The target is a J domain-containing protein.

Target sequence: MMERLETWKLALERLRSAPSPDWAEAGRLVAEIARMSSDVTLRQAAEQALPVLRQAVDNDDHVVTLAAQRRLGVVLEVVHDLTAPRFGRRNAAPKKLSSEDRARKMLGLPLAVQLTCEDINQAYRRAAKGLHPDQGGSAEAFIDLAAARDILIHPGAHKDA

Starting binder sequence: MIEGLTPAERRRIMLAGARLFFRLLSEVDDPDEAFDALEEALEAYLRDPERGTEILAERMGISRATAATILMGFALIRDETR

Predicted structure:
Amino acid sequence: MMERLETWKLALERLRSAPSPDWAEAGRLVAEIARMSSDVTLRQAAEQALPVLRQAVDNDDHVVTLAAQRRLGVVLEVVHDLTAPRFGRRNAAPKKLSSEDRARKMLGLPLAVQLTCEDINQAYRRAAKGLHPDQGGSAEAFIDLAAARDILIHPGAHKDA
Amino acid sequence: MIEGLTPAERRRIMLAGARLFFRLLSEVDDPDEAFDALEEALEAYLRDPERGTEILAERMGISRATAATILMGFALIRDETR
Repeated sequence: MMERLETWKLALERLRSAPSPDWAEAGRLVAEIARMSSDVTLRQAAEQALPVLRQAVDNDDHVVTLAAQRRLGVVLEVVHDLTAPRFGRRNAAPKKLSSEDRARKMLGLPLAVQLTCEDINQAYRRAAKGLHPDQGGSAEAFIDLAAARDILIHPGAHKDA
Repeated sequence: MIEGLTPAERRRIMLAGARLFFRLLSEVDDPDEAFDALEEALEAYLRDPERGTEILAERMGISRATAATILMGFALIRDETR
């Protein structure tokens, strides 16, 4: 529900802004989100975050707490996307994430900014350069990046998703 | 032609092209030159496969067979977005 999403957003923001987040509270909150969210993306982000957040409860290691902070950030980003009133999403007809919006997210590009071909290519090349040929899934990730670039470069040549 | 391929065959060709281009990127001094070459060659390939293959092979110093494998993969990626 919209009110529950706002409650979760505020709680996540408080946890993220703390210099030393209460990882037990974060884990409980994210478990509630995973159990109760009607949004598939938010449930998945929450489910993926839980093991990392639980690990951080008993482990102050820098690598562990950094991973927990990143996962909490991903959950909050999804909640922000769902509750973004300044971008006109709450009571407008539901805007499905278009293929363009998914492509922008894939390349790390902002949704509300007019983009040039140069902007798109720079983001694409930066993301591709961050992949390593020897790491599993790198060729698959590169296909996804190339597809995202092609969608943004040629927005009128494809069916609207 | 790419019209007679199953989804699995298309995926394999895309992966083969991506893997070869990644290997090329790891071997060049300037990755941006490799991207520039790919972009020029792919646009030509979509109009004339032999010309695009020749461009990539010449600009990157690779065999025509390797260039064709890369370009077929990226042409299929482009086709998936149409």

Every structure and binding outcome here is a prediction from a modelled complex, not a measurement.

The first variant carries the binder swaps p.Phe22Ile and p.Arg82Gln, and it is a predicted winner over the start by a wide margin. In helix 1, Phe22 lies against the target's Leu131, Pro133, Ser138 and Phe142; Ile22 covers much the same patch, trading Leu131 for His132. At the binder's tip, Arg82 only grazes the target, and Gln82 makes no lasting contact. Binder Ser26 and Pro31 now reach target Pro133 and Lys129, respectively, so the smaller isoleucine may allow a closer fit, although neither swap is tested alone. This variant becomes the working design.

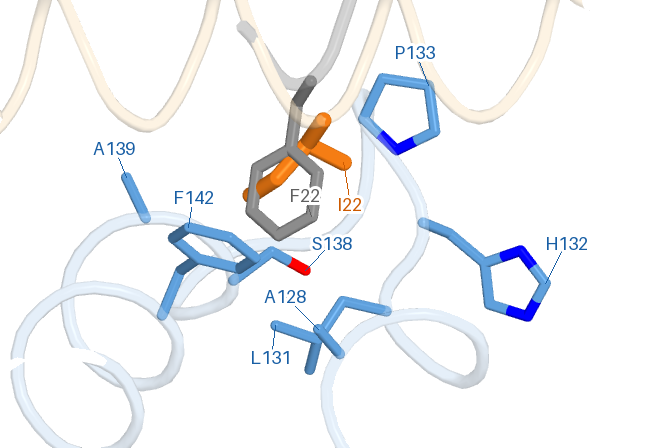
The p.Phe22Ile swap near target Leu131, His132, Pro133, Ser138 and Phe142, with the old side chain gray, the new one orange and target residues blue. These views use one predicted model apiece and draw its polar contacts as dashes; the description keeps to bonds found in a majority of the models.

Pairing p.Arg78His with p.Thr81Lys gives worse predicted binding than the working design. In helix 4, Arg78 forms a salt bridge with target Asp150, which the shorter, mostly neutral histidine only brushes. Thr81 rests against target Ala147, Asp150 and Ile151, whereas lysine keeps only Ala147. Either loss could explain the decline, and neither swap is kept.

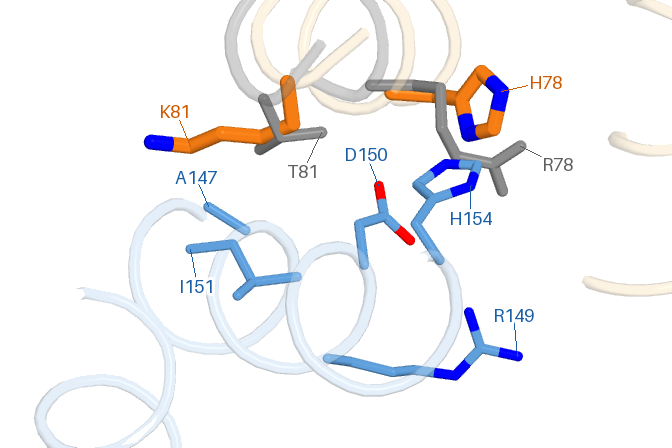
The p.Thr81Lys and p.Arg78His swaps beside target Ala147, Asp150, Ile151 and His154.

With p.Phe35Trp and p.Ile77His, the modelled complex weakens sharply. Phe35 in helix 2 nestles among target Tyr124, Arg125, Ala128, Lys129 and Phe142, while Ile77 in helix 4 covers target Ile143, Ala146 and Ala147. The variant cannot be placed reliably, so its contacts are unknown. Extra bulk at the first site and a polar ring at the second are plausible causes. The working design stays.

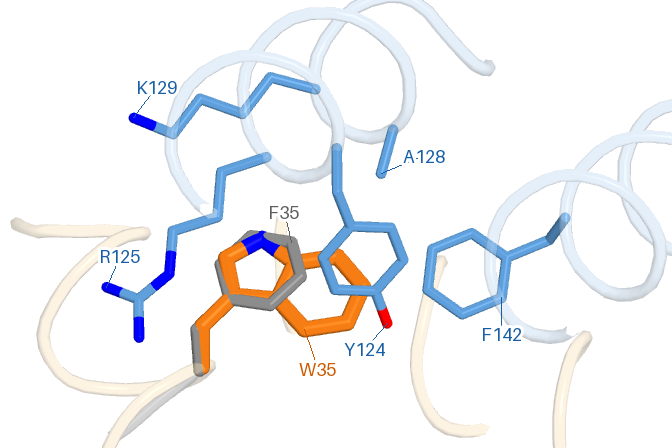
The p.Phe35Trp swap, laid onto the working design's pose, among target Tyr124, Arg125, Ala128, Lys129 and Phe142.

Next to the working design, the variant with p.Thr6Ser and p.Phe21Leu is predicted to bind about equally well. Binder position 6 sits in a loop and has no stable contact with either side chain. In helix 1, Leu21 meets target Phe142 as Phe21 does, suggesting that this hydrophobic contact does not require an aromatic ring. Neither swap is carried forward.

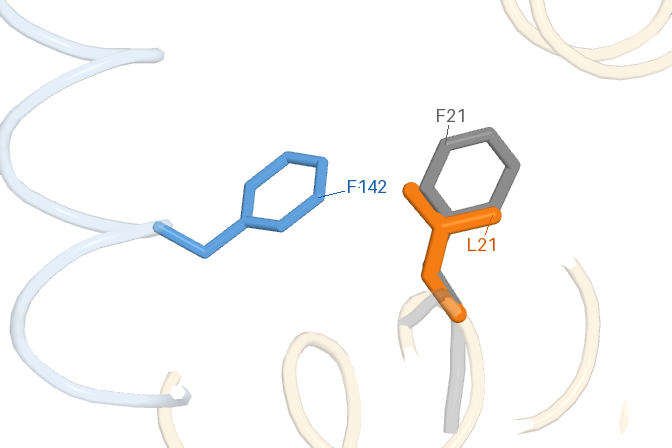
The p.Phe21Leu swap next to target Phe142.

The combination of p.Asp32Asn and p.Phe35Ala is a predicted loser by a large margin. In helix 2, Asp32 forms salt bridges with target Arg125 and Lys129, along with a backbone hydrogen bond to Arg125. Asparagine removes that charge, and alanine removes the neighbouring Phe35 ring. No dependable pose emerges, so the cost of each loss is unclear, and both swaps are dropped.

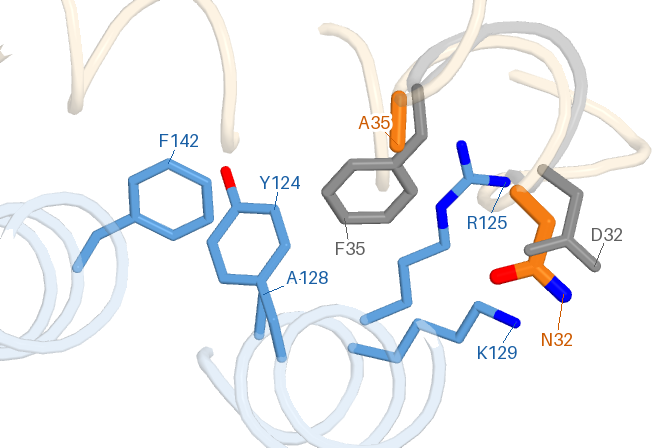
The p.Phe35Ala and p.Asp32Asn swaps, laid onto the working design's pose, near target Tyr124, Arg125, Lys129 and Phe142.

For p.Glu39Asp with p.Leu76Ile, predicted binding comes out better than for the working design. Asp39 in helix 2 keeps the salt bridges that glutamate makes with target Arg125 and Arg149, while position 76 in helix 4 has no persistent contact before or after. Binder Arg78 also gains contact with target His154. A shorter acid may give up less flexibility on pairing, but the contacts do not establish which swap helps. Both enter the working design.

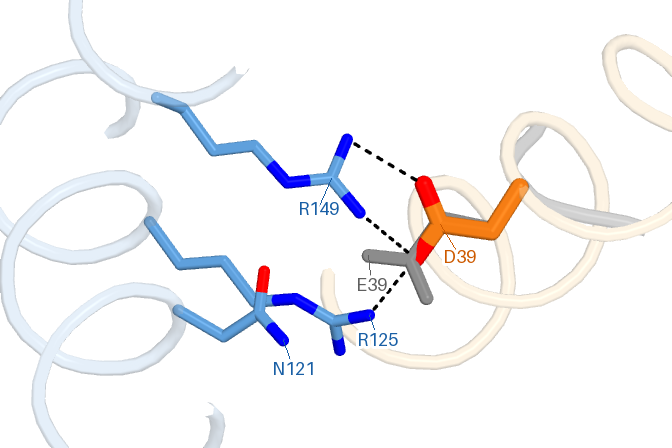
The p.Glu39Asp swap with target Asn121, Arg125 and Arg149.

Owing to p.Phe35Trp alone, the complex is predicted to weaken. Tryptophan retains most of phenylalanine's neighbours but loses target Lys129. Binder Asp32 also loses its salt bridge to Lys129 and its backbone hydrogen bond to target Arg125. The larger ring seems to disturb this charged cluster, and new helix 1 contacts with target His132 and Pro133 do not compensate. Phe35 stays.

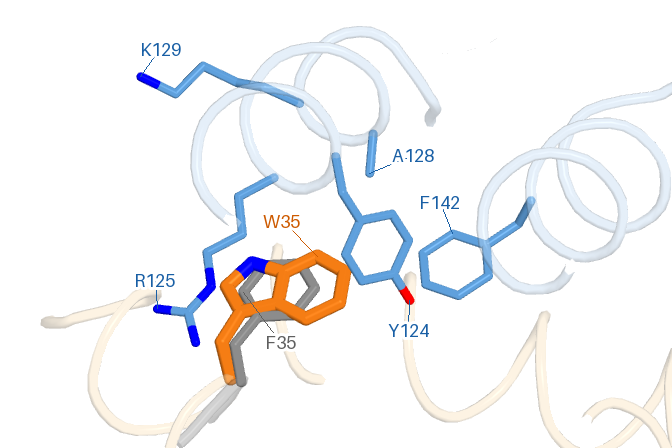
The p.Phe35Trp swap among target Tyr124, Arg125, Ala128, Lys129 and Phe142.

Compared with the working design, the p.Arg19Phe and p.Arg78Trp variant is expected to bind far worse. Arg19 in helix 1 merely skims target Ala139, but Arg78 pairs with target Asp150 and hydrogen-bonds to His154. The variant has no trustworthy placement. Losing the Arg78 salt bridge is a reasonable suspect, though either new ring could also interfere. Both arginines remain.

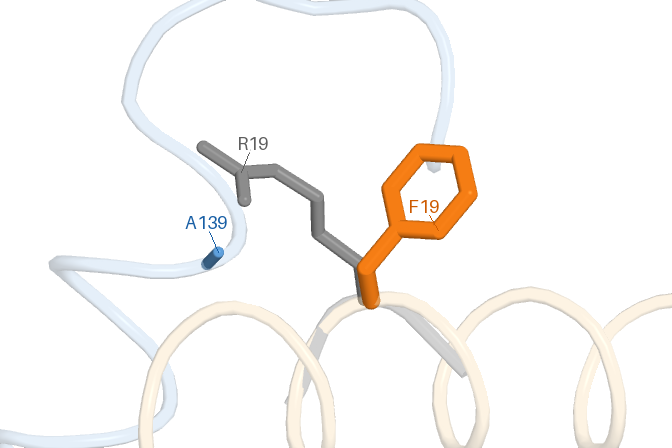
The p.Arg19Phe swap, laid onto the working design's pose, beside target Ala139.

Together, p.Met14Val and p.Asp32Tyr lose heavily in predicted binding. Val14 in helix 1 still touches target Ile143, as methionine does. Tyr32 leans on target Arg125 without aspartate's salt bridges or backbone hydrogen bond. Binder Phe35 also slips off target Lys129, and binder Ala18 shifts from target Phe142 to Ile143. The missing charge is the likelier cause, but the pair does not isolate it. Neither swap is adopted.

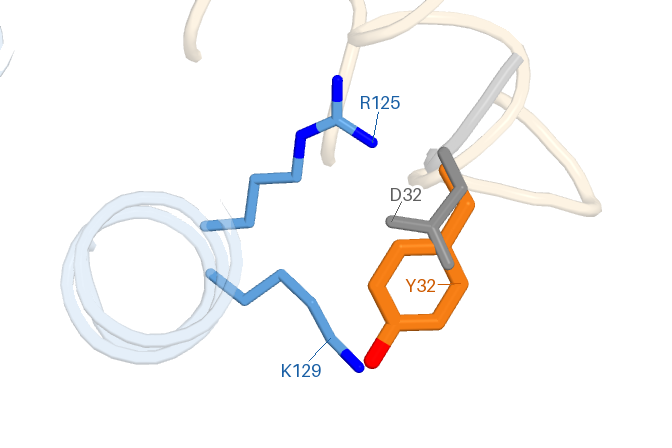
The p.Asp32Tyr swap with target Arg125 and Lys129.

Setting p.Ile77Leu and p.Thr81Ser against the working design gives worse predicted binding. Leu77 reaches the same target residues as isoleucine: Ile143, Ala146 and Ala147. Ser81, lacking threonine's methyl group, lets go of target Ala147 and Ile151 and scarcely reaches Asp150. Thinner packing at the end of helix 4 may be responsible, although leucine's different shape could contribute. The working design is unchanged.

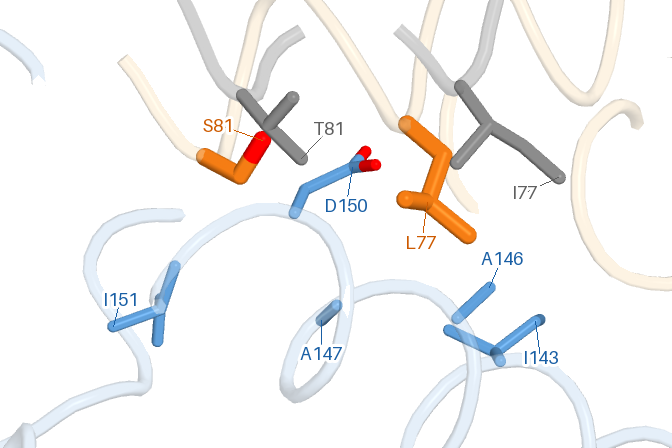
The p.Ile77Leu and p.Thr81Ser swaps along target Ile143, Ala146, Ala147, Asp150 and Ile151.

With p.Met14Tyr and p.Phe35Trp, the computed complex weakens greatly. Tyrosine puts a rigid ring where flexible Met14 meets target Ile143, and tryptophan again enlarges the side chain beside target Lys129. The drop exceeds that for p.Phe35Trp alone, which suggests an added cost from Tyr14, but there is no reliable pose to show why. Both swaps are set aside.

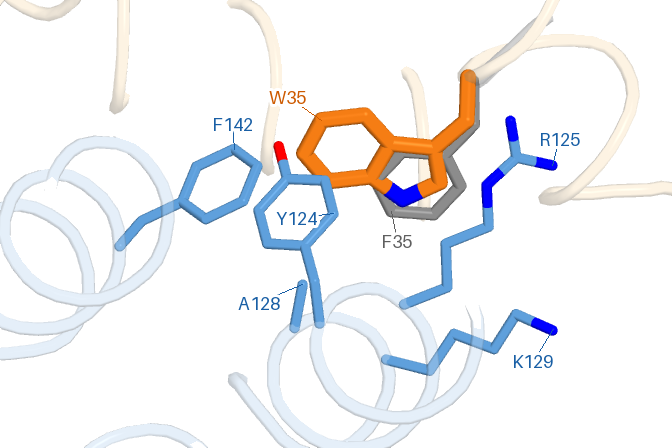
The p.Phe35Trp swap, superimposed on the working design's pose, with target Tyr124, Arg125, Ala128, Lys129 and Phe142.

Next to the working design, the p.Asp32Trp and p.Phe35Trp variant is predicted to bind much worse. Trp32 lies against target Asn121 and Arg125 but cannot form aspartate's salt bridges. Trp35 keeps target Tyr124 and Phe142 while leaving Arg125, Ala128 and Lys129 for Arg149. Helix 1 also loses contacts, Ile22 with target Ser138 and Ser26 with target Pro133. Aromatic bulk appears a poor substitute for charge pairing here, and the variant is discarded.

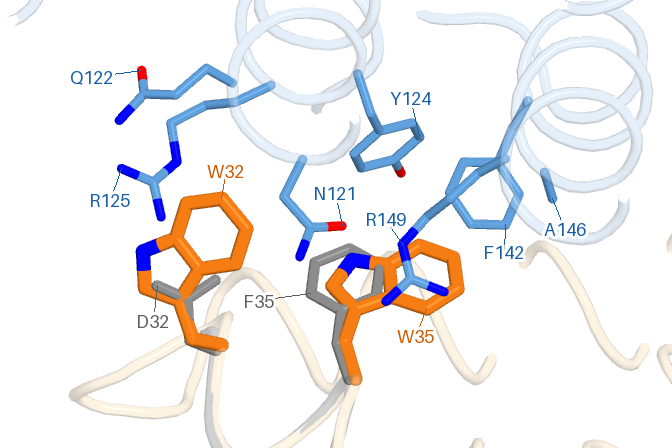
The p.Phe35Trp and p.Asp32Trp swaps, with the old binder laid onto the new pose, near target Asn121, Tyr124, Arg125, Phe142 and Arg149.

The swap p.Arg11Lys is about neutral for predicted binding. Arg11 in helix 1 makes only glancing contact with target Glu140 and Ile143, and lysine makes none that lasts. Keeping the charge at so peripheral a position probably changes little. The working design retains Arg11.

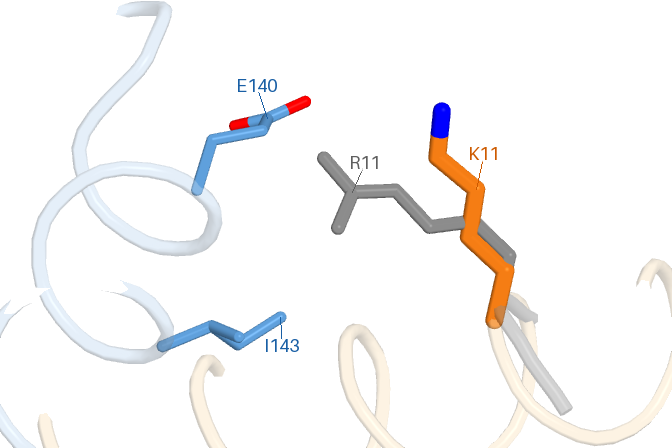
The p.Arg11Lys swap near target Glu140 and Ile143.

For p.Asp39Glu with p.Ile77Arg, modelled binding is worse than for the working design. Glu39 keeps the salt bridge with target Arg125 but loses Arg149. Arg77 holds only Ala147 of the nonpolar target patch that isoleucine covers. Nearby, binder Phe74 leaves target Ala146, and binder Arg78 loses target Asp150. Since glutamate reaches Arg149 in the starting design, a disturbance from Arg77 is plausible, though unproven. Neither swap is kept.

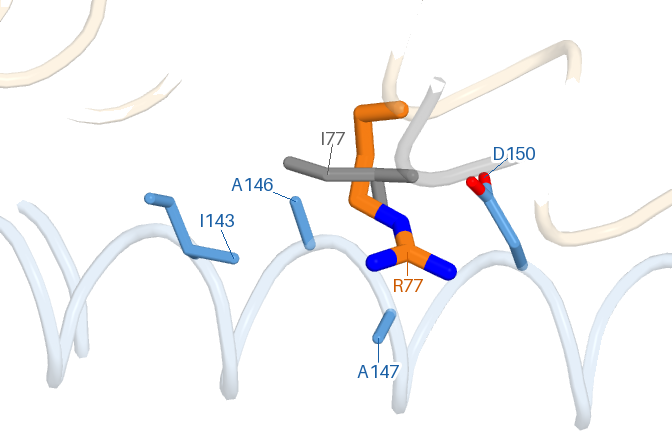
The p.Ile77Arg swap beside target Ile143, Ala146, Ala147 and Asp150.

Owing to p.Phe74Arg, the complex is predicted to strengthen. Phe74 in helix 4 sits against target Phe142 and Ala146. Arginine gives up Phe142 but keeps Ala146 and adds a salt bridge to target Asp150. Elsewhere, binder Ile22 gains target His132 and binder Arg78 loses target His154. The new charge pair apparently outweighs both the lost packing and the nearby positive charge of target Arg149. The swap joins the working design.

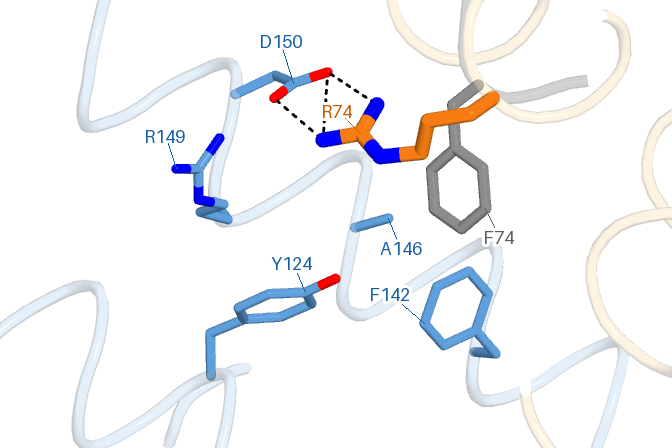
The p.Phe74Arg swap with target Tyr124, Phe142, Ala146, Arg149 and Asp150.

The best design overall combines p.Phe22Ile, p.Glu39Asp, p.Phe74Arg, p.Leu76Ile and p.Arg82Gln. Its interface is modelled with confidence, and it is predicted to bind far better than the start.

Final binder sequence: MIEGLTPAERRRIMLAGARLFIRLLSEVDDPDEAFDALDEALEAYLRDPERGTEILAERMGISRATAATILMGRAIIRDETQ

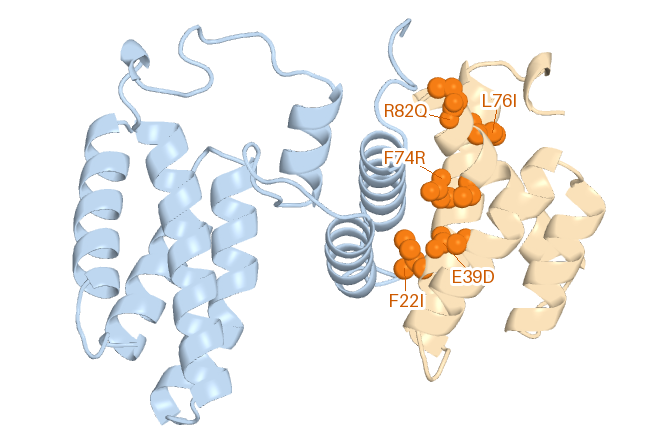
The whole final complex, with the target pale blue, the binder pale orange and side chains that differ from the start as orange spheres.

The predictions favor a binder that answers the target's charged patches with opposite charges and its nonpolar patches with closely fitting side chains. On helix 2, this means acids at positions 32, 36 and 39 facing the target's Arg125, Lys129 and Arg149 cluster, with phenylalanine at 35 among them. On helix 4, it means arginines at 74 and 78 paired with target Asp150, and the branched Ile77 and Thr81 along the target surface from Ile143 to Ile151.

On helix 1, the favored side chains are hydrophobic and moderate in size. Met14 and Leu15 meet target Ile143, Ile22 fits between the target's Pro133 loop and Phe142, and position 21 accepts phenylalanine or leucine. Binder positions 6 and 11 tolerate conservative swaps.

The clearest thing to avoid is tryptophan at binder position 35. Paired swaps give less certain warnings against removing the charge at 32 or 78, cutting 35 down to alanine, putting a bulky ring at 14, placing a polar or charged side chain at 77, and replacing threonine at 81 with serine or lysine.